# Substitutions in a nanobody against a DUF2283 protein

A tyrosine on one strand of the target, a DUF2283 domain-containing protein from Bacillaceae, lies amid a mixture of acidic and hydrophobic side chains. This is the site the nanobody binder is modelled against.

Target sequence: MIKRIEFNKEVKIGYIQVIKEIKAGMVHETDELKVNPYINLDLDKDNRIIGLEIFRDEANALKNASSKDNFYLKRDNMYSLRLNDNEVASRYSYLGLEFCFSEENHRGFIGFDILDISKYPEKTL

Starting binder: EVQLVESGGGLVQAGGSLRLSCVASGIEYYSFIMAWYRQPPGNERDWVATIFRKRKYYADSVKGRFTVSRDNAKNTLYLQMNSLEPEDTATYYCWDIYVKIWGQGTLVTVSS

Predicted structure:
């Protein structure tokens, strides 16, 4: 069973697998989320966000998260991940995802919406 | 079959160097976390170093002397060990987030 969310308490870093299977060699490039330097992106060769590295204060959102096959909520033409019940105070769109935060300054990461289902085929989620 | 195969251990004098390797075979997924542990004779297995994506972390006892690295495409983990001390004598094991069983390890003996 593949664990979609991993949290390492010793080093306060977490990882989210945006797609359900990240194959060896799929990570082509890495990037930082412009608005939040505690969120790094693993990109494939087609510029899809396939994994998220989250560290320091932001990683706390992953502490109690469960890695399950059905952790996206499907709504019409989008998929949503929410790590807690906090209200969204700010958002940031990048590469077909919309990142959601509980604070106005793009802090307090709570999850994301997958808006571009042609870029992120349902079978990979 | 999924396996971890450690190699590169041996007998070395204090102050010397060794480079350990670990091949994680049979894994088709990106091993974003890999680590080294060691088990001194008659003792429990202790954490040595972790690589989490591109970030590297070390136990205080090895910091500045050991360097962890890996080849992400091949799921191969390395440990460069410099300035070895007799207290570094142990069987060294690698760890991979997708492998639930330990390999045989590789013995490092550091003589005075």
């Amino acid at each position: 069973m593949i664990k979609r969310i991993e949290f390492n308490k010793e080093v306060k870093i977490g990882y989210i697998q945006v797609i359900k299977e990240i194959k060896a060699g799929m990570v082509h490039e890495t990037d930082e989320l412009k608005v939040n330097p505690y969120i790094n992106l693993d990109l494939d060769k087609d510029n899809r966000i396939i994994g998220l590295e989250i560290f320091r204060d932001e990683a706390n959102a992953l502490k109690n998260a469960s890695s399950k096959d059905n952790f996206y909520l499907k709504r019409d033409n989008m998929y949503s991940l929410r790590l807690n019940d906090n209200e969204v105070a700010s958002r940031y769109s990048y590469l077909g995802l919309e990142f959601c935060f509980s604070e106005e300054n793009h802090r307090g990461f709570i999850g994301f919406d997958i808006l571009d289902i042609s870029k992120y085929p349902e079978k990979t989620l | 079959e999924v396996q971890l195969v450690e190699s590169g251990g041996g007998l070395v004098q204090a102050g010397g160097s060794l480079r350990l390797s670990c091949v994680a075979s049979g894994i088709e997924y990106y091993s974003f976390i890999m680590a080294w542990y060691r088990q001194p004779p008659g003792n429990e297995r202790d954490w040595v170093a972790t690589i989490f994506r591109k970030r590297k972390y070390y136990a205080d006892s090895v910091k500045g002397r050991f360097t962890v690295s890996r080849d992400n495409a091949k799921n191969t983990l390395y440990l460069q060990m410099n300035s070895l001390e007799p207290e570094d004598t142990a069987t060294y094991y690698c760890w991979d987030i997708y492998v639930k069983i330990w390999g045989q390890g590789t013995l490092v003996t550091v003589s005075s």

Every structure and binding effect here is computed, and none is measured. Numbering runs sequentially along each chain, without an antibody scheme. Each candidate modifies the running best, initially the starting binder.

## Phenylalanine 52 to isoleucine, isoleucine 97 to tryptophan

The binder's Phe52, in CDR2, rests on target Ile13, Gly14, Tyr15 and Glu53, while its Ile97, in CDR3, meets target Glu6. Do these substitutions together help or hurt predicted binding?

Result: They hurt. The binder has no reliable placement, and neither substitution can be blamed alone.

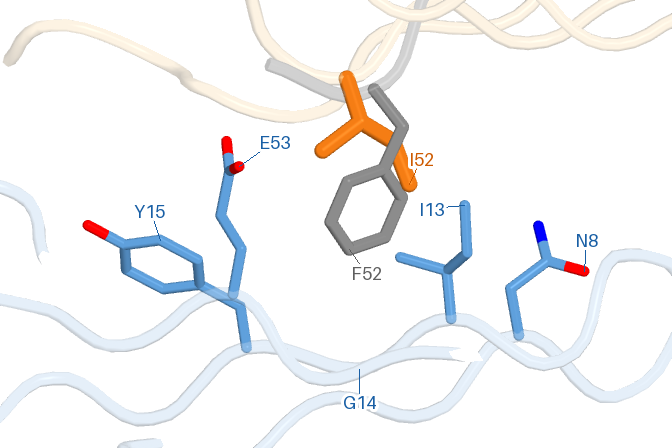
Phenylalanine 52 to isoleucine near target Ile13, Tyr15 and Glu53, with the old side chain gray, the new one orange and target residues blue. These views use one predicted model apiece and draw its polar contacts as dashes; a bond that most other predictions lack is treated as absent in the text.

## Arginine 53 to glutamine

Arg53, in CDR2, forms salt bridges with target Asp42 and Glu53 and touches Tyr15 and Thr30. True or false: with glutamine here, predicted binding falls below the running best?

Result: True. The binding position becomes uncertain, probably because neutral glutamine cannot balance the acidic pair.

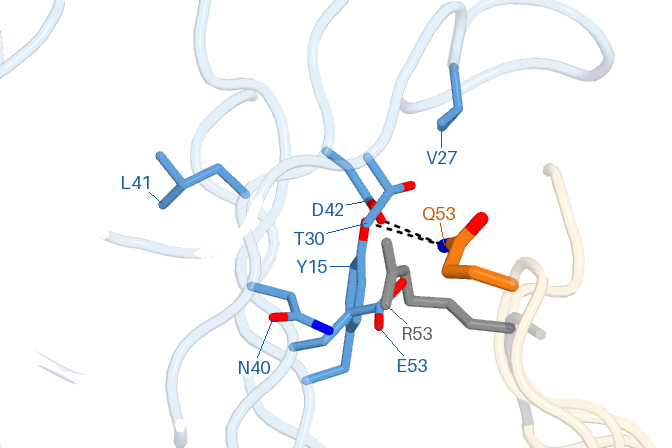
Arginine 53 to glutamine near target Tyr15, Asp42 and Glu53.

## Phenylalanine 32 to leucine

Phe32, in CDR1, lies against target Glu6 and Tyr15. Is leucine predicted to be beneficial, detrimental or neutral?

Result: Strongly detrimental. No dependable complex emerges. Leucine may lack the flat face needed against the target's tyrosine.

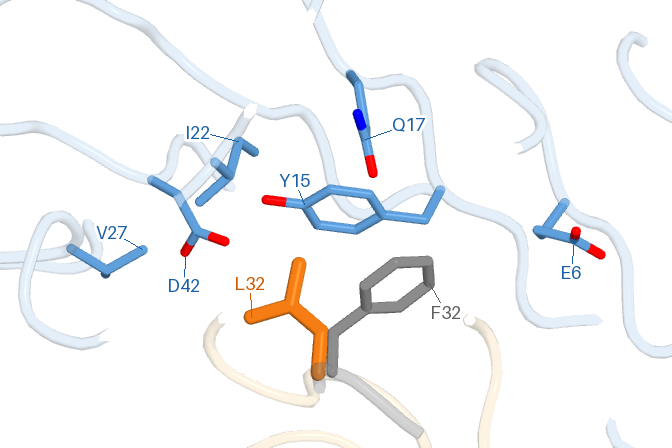
Phenylalanine 32 to leucine near target Glu6, Tyr15 and Gln17.

## Phenylalanine 32 to tryptophan

Tryptophan puts a larger ring system where Phe32 meets target Glu6 and Tyr15. Is predicted binding better, worse or the same?

Result: Worse. The binder's placement is doubtful, suggesting that aromatic character is not enough and size matters too.

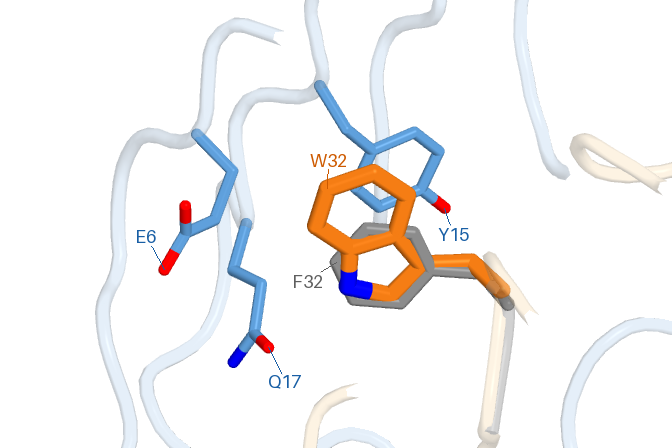
Phenylalanine 32 to tryptophan near target Glu6, Tyr15 and Gln17.

## Phenylalanine 32 to tyrosine

Tyrosine adds a hydroxyl to the ring touching target Glu6 and Tyr15. Does that help or hurt predicted binding?

Result: It helps, and this candidate becomes the running best. Tyr32 keeps the Tyr15 contact but leaves Glu6, and the binder's Arg53 sits less snugly against target Asp42. A single ring seems to fit, though the contacts do not explain the hydroxyl's advantage.

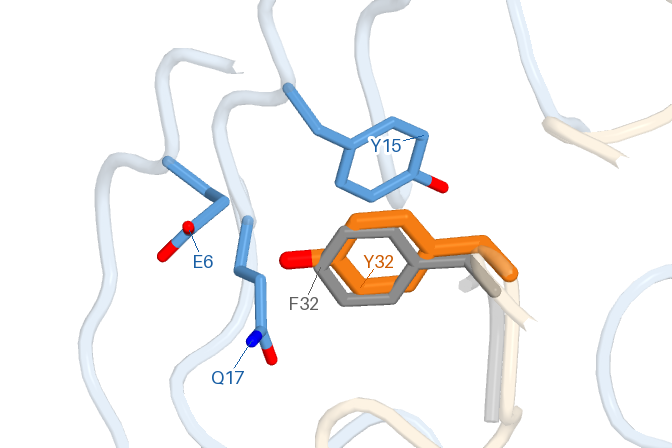
Phenylalanine 32 to tyrosine near target Glu6, Tyr15 and Gln17.

## Arginine 53 to glutamine, alongside Tyr32

Arg53 still pairs with target Asp42 and Glu53 and leans on Tyr15. True or false: glutamine lowers predicted binding in this background?

Result: True, by a large margin. The complex is again unresolved, which supports a need for positive charge here.

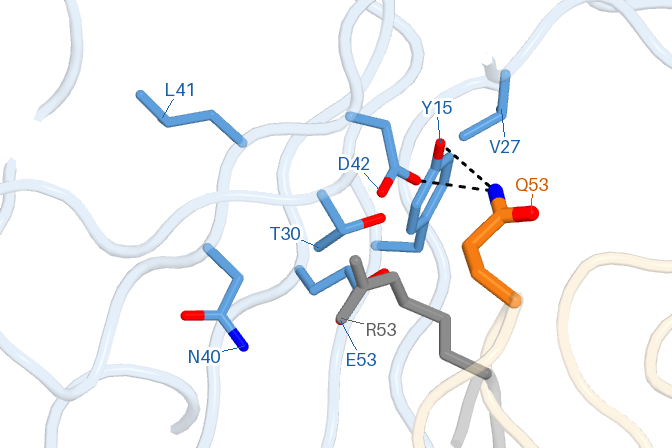
Arginine 53 to glutamine, shown with target Tyr15, Asp42 and Glu53.

## Isoleucine 97 to alanine

Ile97 presses its branched side chain against target Glu6. Which label fits alanine's predicted effect: beneficial, detrimental or neutral?

Result: Strongly beneficial, giving a new running best. Ala97 still touches Glu6, but the binder shifts, and the backbone at its Tyr32 and Ile33 now hydrogen-bonds to that glutamate. Its Glu28 and Tyr29 give up some contacts, including those with target Ala24 and Ile2. Removing bulk probably lets CDR1 settle against Glu6.

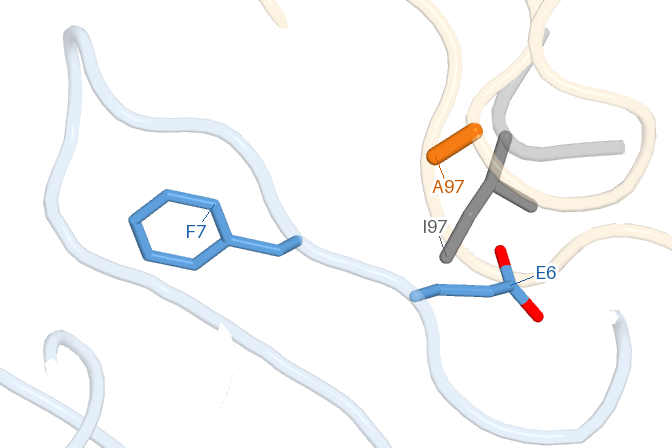
Isoleucine 97 to alanine near target Glu6 and Phe7, with the old binder laid onto the new pose.

## Tyrosine 57 to methionine

Tyr57, in CDR2, covers target Val11 and Ile13. With methionine, is predicted binding better, worse or the same?

Result: Much worse. No trustworthy arrangement is found. A flexible chain may cover this hydrophobic patch less well than a rigid ring.

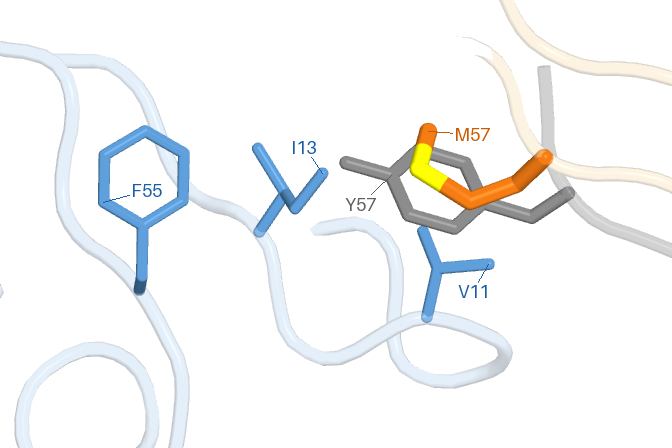
Tyrosine 57 to methionine near target Val11, Ile13 and Phe55.

## Tyrosine 98 to glycine, valine 99 to phenylalanine

In CDR3, Tyr98 contacts target Lys3 and Glu6, while Val99 has no consistent partner. Does this pair of substitutions help or hurt predicted binding?

Result: It helps, and both are carried forward. Gly98 only grazes the target, while Phe99 lies against its Met1 and Lys3. The binder's Ser31 gains contact with target Glu6, its Lys100 loses target Met1 and Ile2, and its Glu28 nears the like-charged target Glu21. The loop may fit better overall, but the credit cannot be divided.

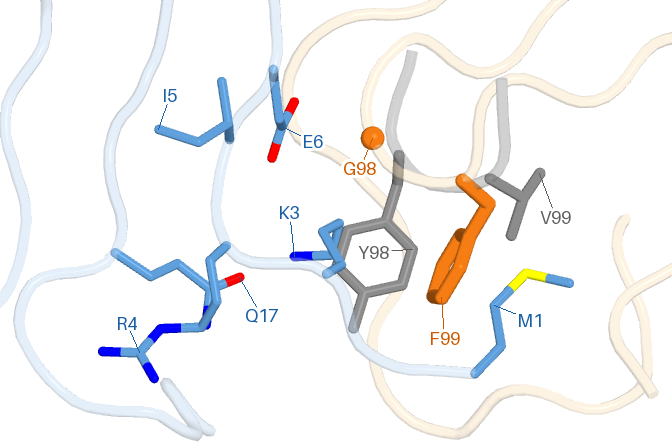
Tyrosine 98 to glycine and valine 99 to phenylalanine near target Met1, Lys3 and Glu6.

## Phenylalanine 52 to leucine

Phe52 now spans target Ile13, Tyr15, Glu53 and Phe55. True or false: leucine is predicted to bind less well than the running best?

Result: True. Leu52 keeps Ile13 and Glu53 but loses both aromatic partners. A new hydrogen bond from the binder's Tyr29 to target Glu21 apparently does not compensate.

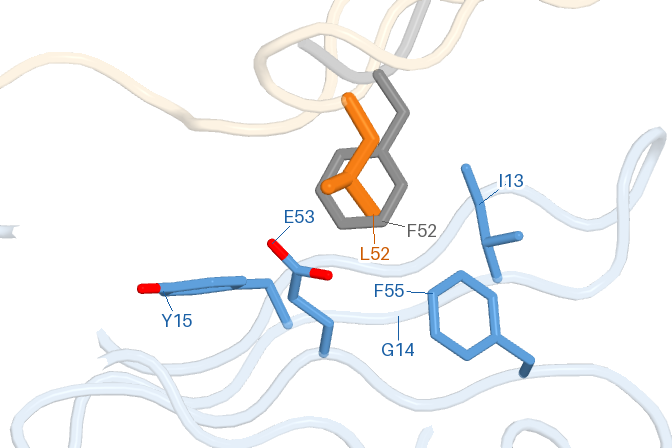
Phenylalanine 52 to leucine near target Ile13, Tyr15, Glu53 and Phe55.

## Phenylalanine 52 to asparagine

Asparagine puts a small amide where Phe52 meets target Ile13, Tyr15, Glu53 and Phe55. Is the predicted effect beneficial, detrimental or neutral?

Result: Detrimental. Asn52 merely brushes Ile13 and Phe55, although the binder's Tyr32 gains a hydrogen bond to target Glu53. Like leucine, it probably leaves too much of this surface uncovered.

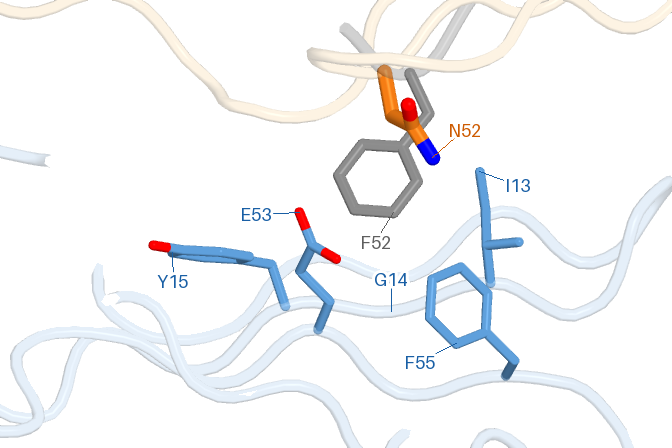
Phenylalanine 52 to asparagine near target Ile13, Tyr15, Glu53 and Phe55.

## Alanine 97 to isoleucine

Ala97 touches only target Glu6. With isoleucine restored, is predicted binding better, worse or the same?

Result: Much worse. Ile97 also reaches target Phe7 and Asn8, but the binder's Ser31 loses Glu6. Despite its extra contacts, the larger side chain seems to prop CDR1 away.

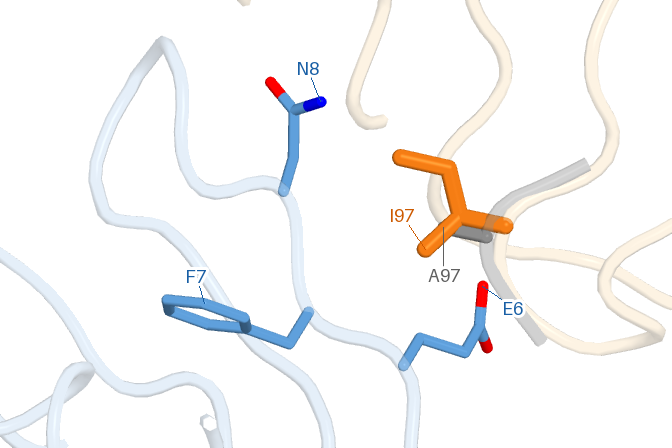
Alanine 97 to isoleucine near target Glu6, Phe7 and Asn8.

## Serine 31 to tyrosine

Ser31, in CDR1, nestles against target Lys3 and Glu6. Does tyrosine help or hurt predicted binding?

Result: It hurts greatly. Tyr31 instead skims the target loop from Ile22 to Ala24. The binder's Tyr32 loses its backbone hydrogen bond to target Glu6, and its Asp96 approaches that like charge. The ring is probably too big for serine's place.

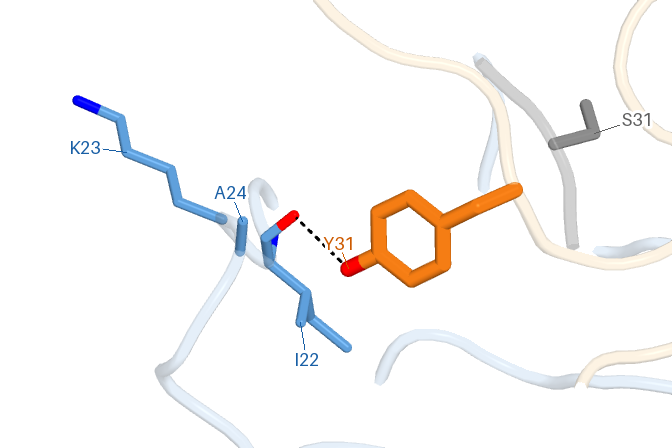
Serine 31 to tyrosine near target Ile22, Lys23 and Ala24, with the old binder laid onto the new pose.

## Serine 31 to glycine, threonine 50 to aspartate

Ser31 touches target Lys3 and Glu6, while Thr50, in CDR2, hydrogen-bonds to target Asn8 and contacts Val11. True or false: these substitutions together weaken predicted binding?

Result: True, severely. The binder finds no convincing position. Glycine may loosen CDR1, or aspartate may bury a charge beside Val11, but the effects cannot be separated.

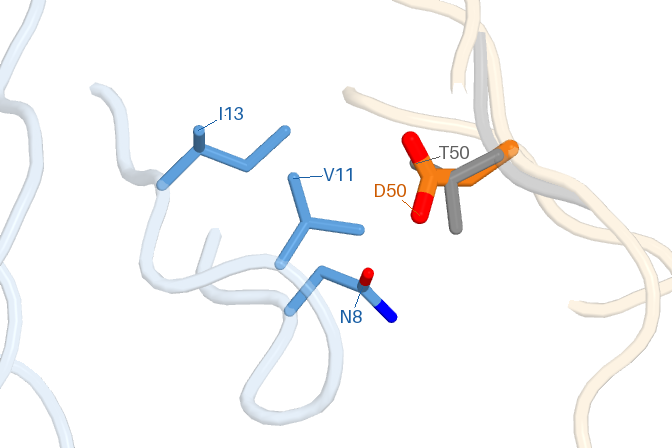
Threonine 50 to aspartate near target Asn8, Val11 and Ile13, with the variant laid onto the earlier design's pose.

## Tyrosine 29 to arginine

Tyr29, in CDR1, lies along target Glu21, Lys23 and Ala24. Is arginine predicted to be beneficial, detrimental or neutral?

Result: About neutral, so Tyr29 stays. Arg29 trades those contacts for a hydrogen bond to the backbone of target Ile22, apparently an even exchange.

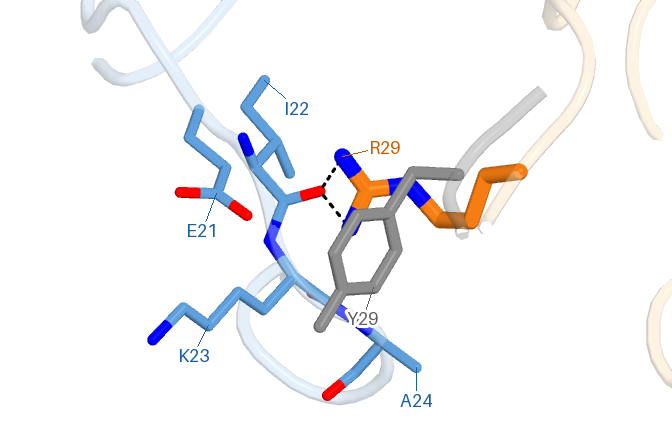
Tyrosine 29 to arginine beside the target loop from Glu21 to Ala24.

## Threonine 50 to histidine

Thr50 sits against target Val11 and hydrogen-bonds to Asn8. With histidine, is predicted binding better, worse or the same?

Result: Much worse. The complex cannot be modelled reliably. Histidine can form hydrogen bonds too, but its ring probably crowds a spot that suits compact threonine.

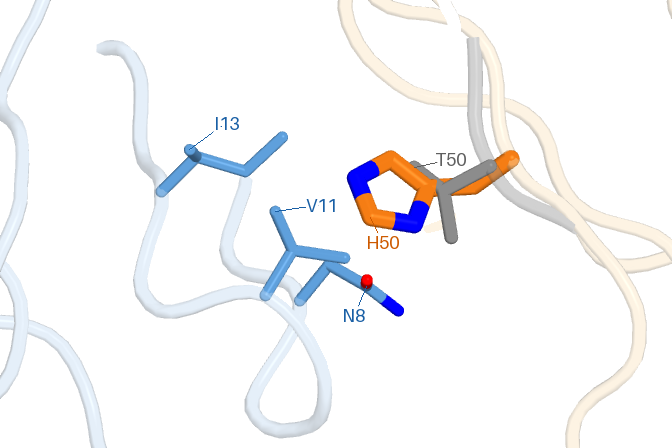
Threonine 50 to histidine near target Asn8, Val11 and Ile13, with the variant laid onto the earlier design's pose.

## Serine 31 to histidine, alanine 97 to valine

Ser31 and Ala97 both touch target Glu6, and Ser31 also meets Lys3. Does enlarging both help or hurt predicted binding?

Result: It hurts greatly. His31 moves to target Ile22, and Val97 extends to target Phe7 and Asn8. Hydrogen bonds from the binder's Tyr32 to Glu6 and its Tyr37 to Asn8 disappear. Crowding at either position could be responsible.

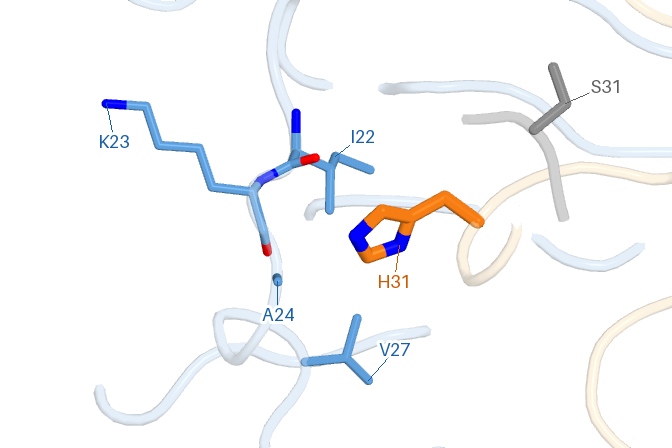
Serine 31 to histidine near target Ile22, Lys23 and Ala24, with the old binder laid onto the new pose.

## Phenylalanine 99 to leucine

Phe99 rests on target Met1 and Lys3. True or false: leucine lowers predicted binding?

Result: False; it is about the same, and Phe99 stays. Leu99 makes only glancing contact with Met1, so the ring's contacts appear dispensable.

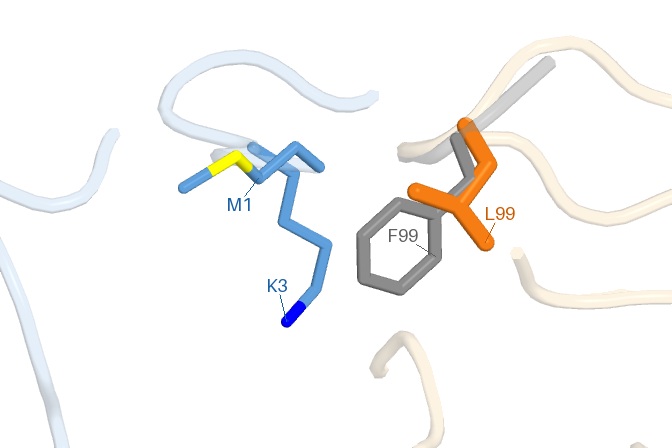
Phenylalanine 99 to leucine near target Met1 and Lys3.

## Serine 31 to asparagine

Asparagine is polar like Ser31, which touches target Lys3 and Glu6, but somewhat larger. Is its predicted effect beneficial, detrimental or neutral?

Result: Detrimental. Asn31 holds no lasting contact with the target, suggesting that even modest extra bulk does not fit.

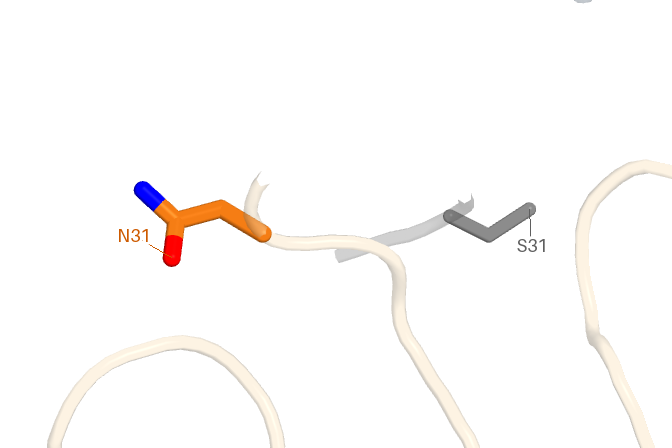
Serine 31 to asparagine, with the old binder laid onto the new pose and no target residue close enough to draw.

## The overall best design

The best design carries phenylalanine 32 to tyrosine, isoleucine 97 to alanine, tyrosine 98 to glycine and valine 99 to phenylalanine. It is predicted to bind far better than the start, with a confidently modelled interface.

Final binder: EVQLVESGGGLVQAGGSLRLSCVASGIEYYSYIMAWYRQPPGNERDWVATIFRKRKYYADSVKGRFTVSRDNAKNTLYLQMNSLEPEDTATYYCWDAGFKIWGQGTLVTVSS

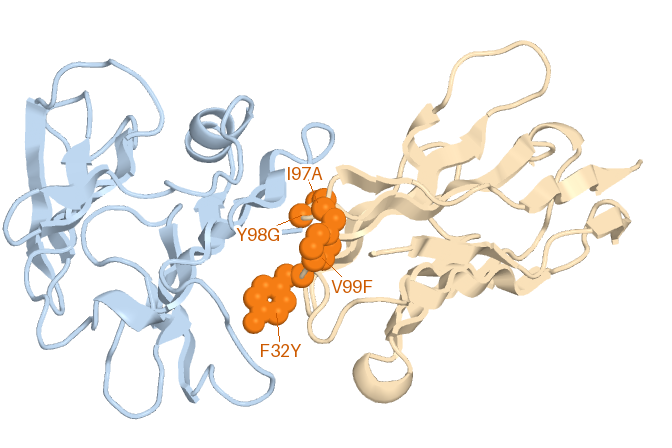
The whole final complex, with the target pale blue, the binder pale orange and side chains that differ from the start as orange spheres.

## What this target wants from a binder

Around target Glu6, the predictions favor small side chains: alanine at binder position 97 and serine at 31, which seem to leave room for backbone hydrogen bonds from positions 32 and 33. They favor compact threonine at 50 against target Asn8, and arginine at 53 against target Asp42 and Glu53.

They also favor single aromatic rings: Tyr32 against target Tyr15, Phe52 across target Ile13, Tyr15 and Phe55, and Tyr57 over target Val11 and Ile13. Binder positions 29 and 99 look more tolerant, and Gly98 is tested only together with a change at 99.

The predictions argue against added bulk at binder positions 31, 50 and 97, removing the charge at 53, tryptophan at 32, and non-aromatic replacements at 32, 52 and 57.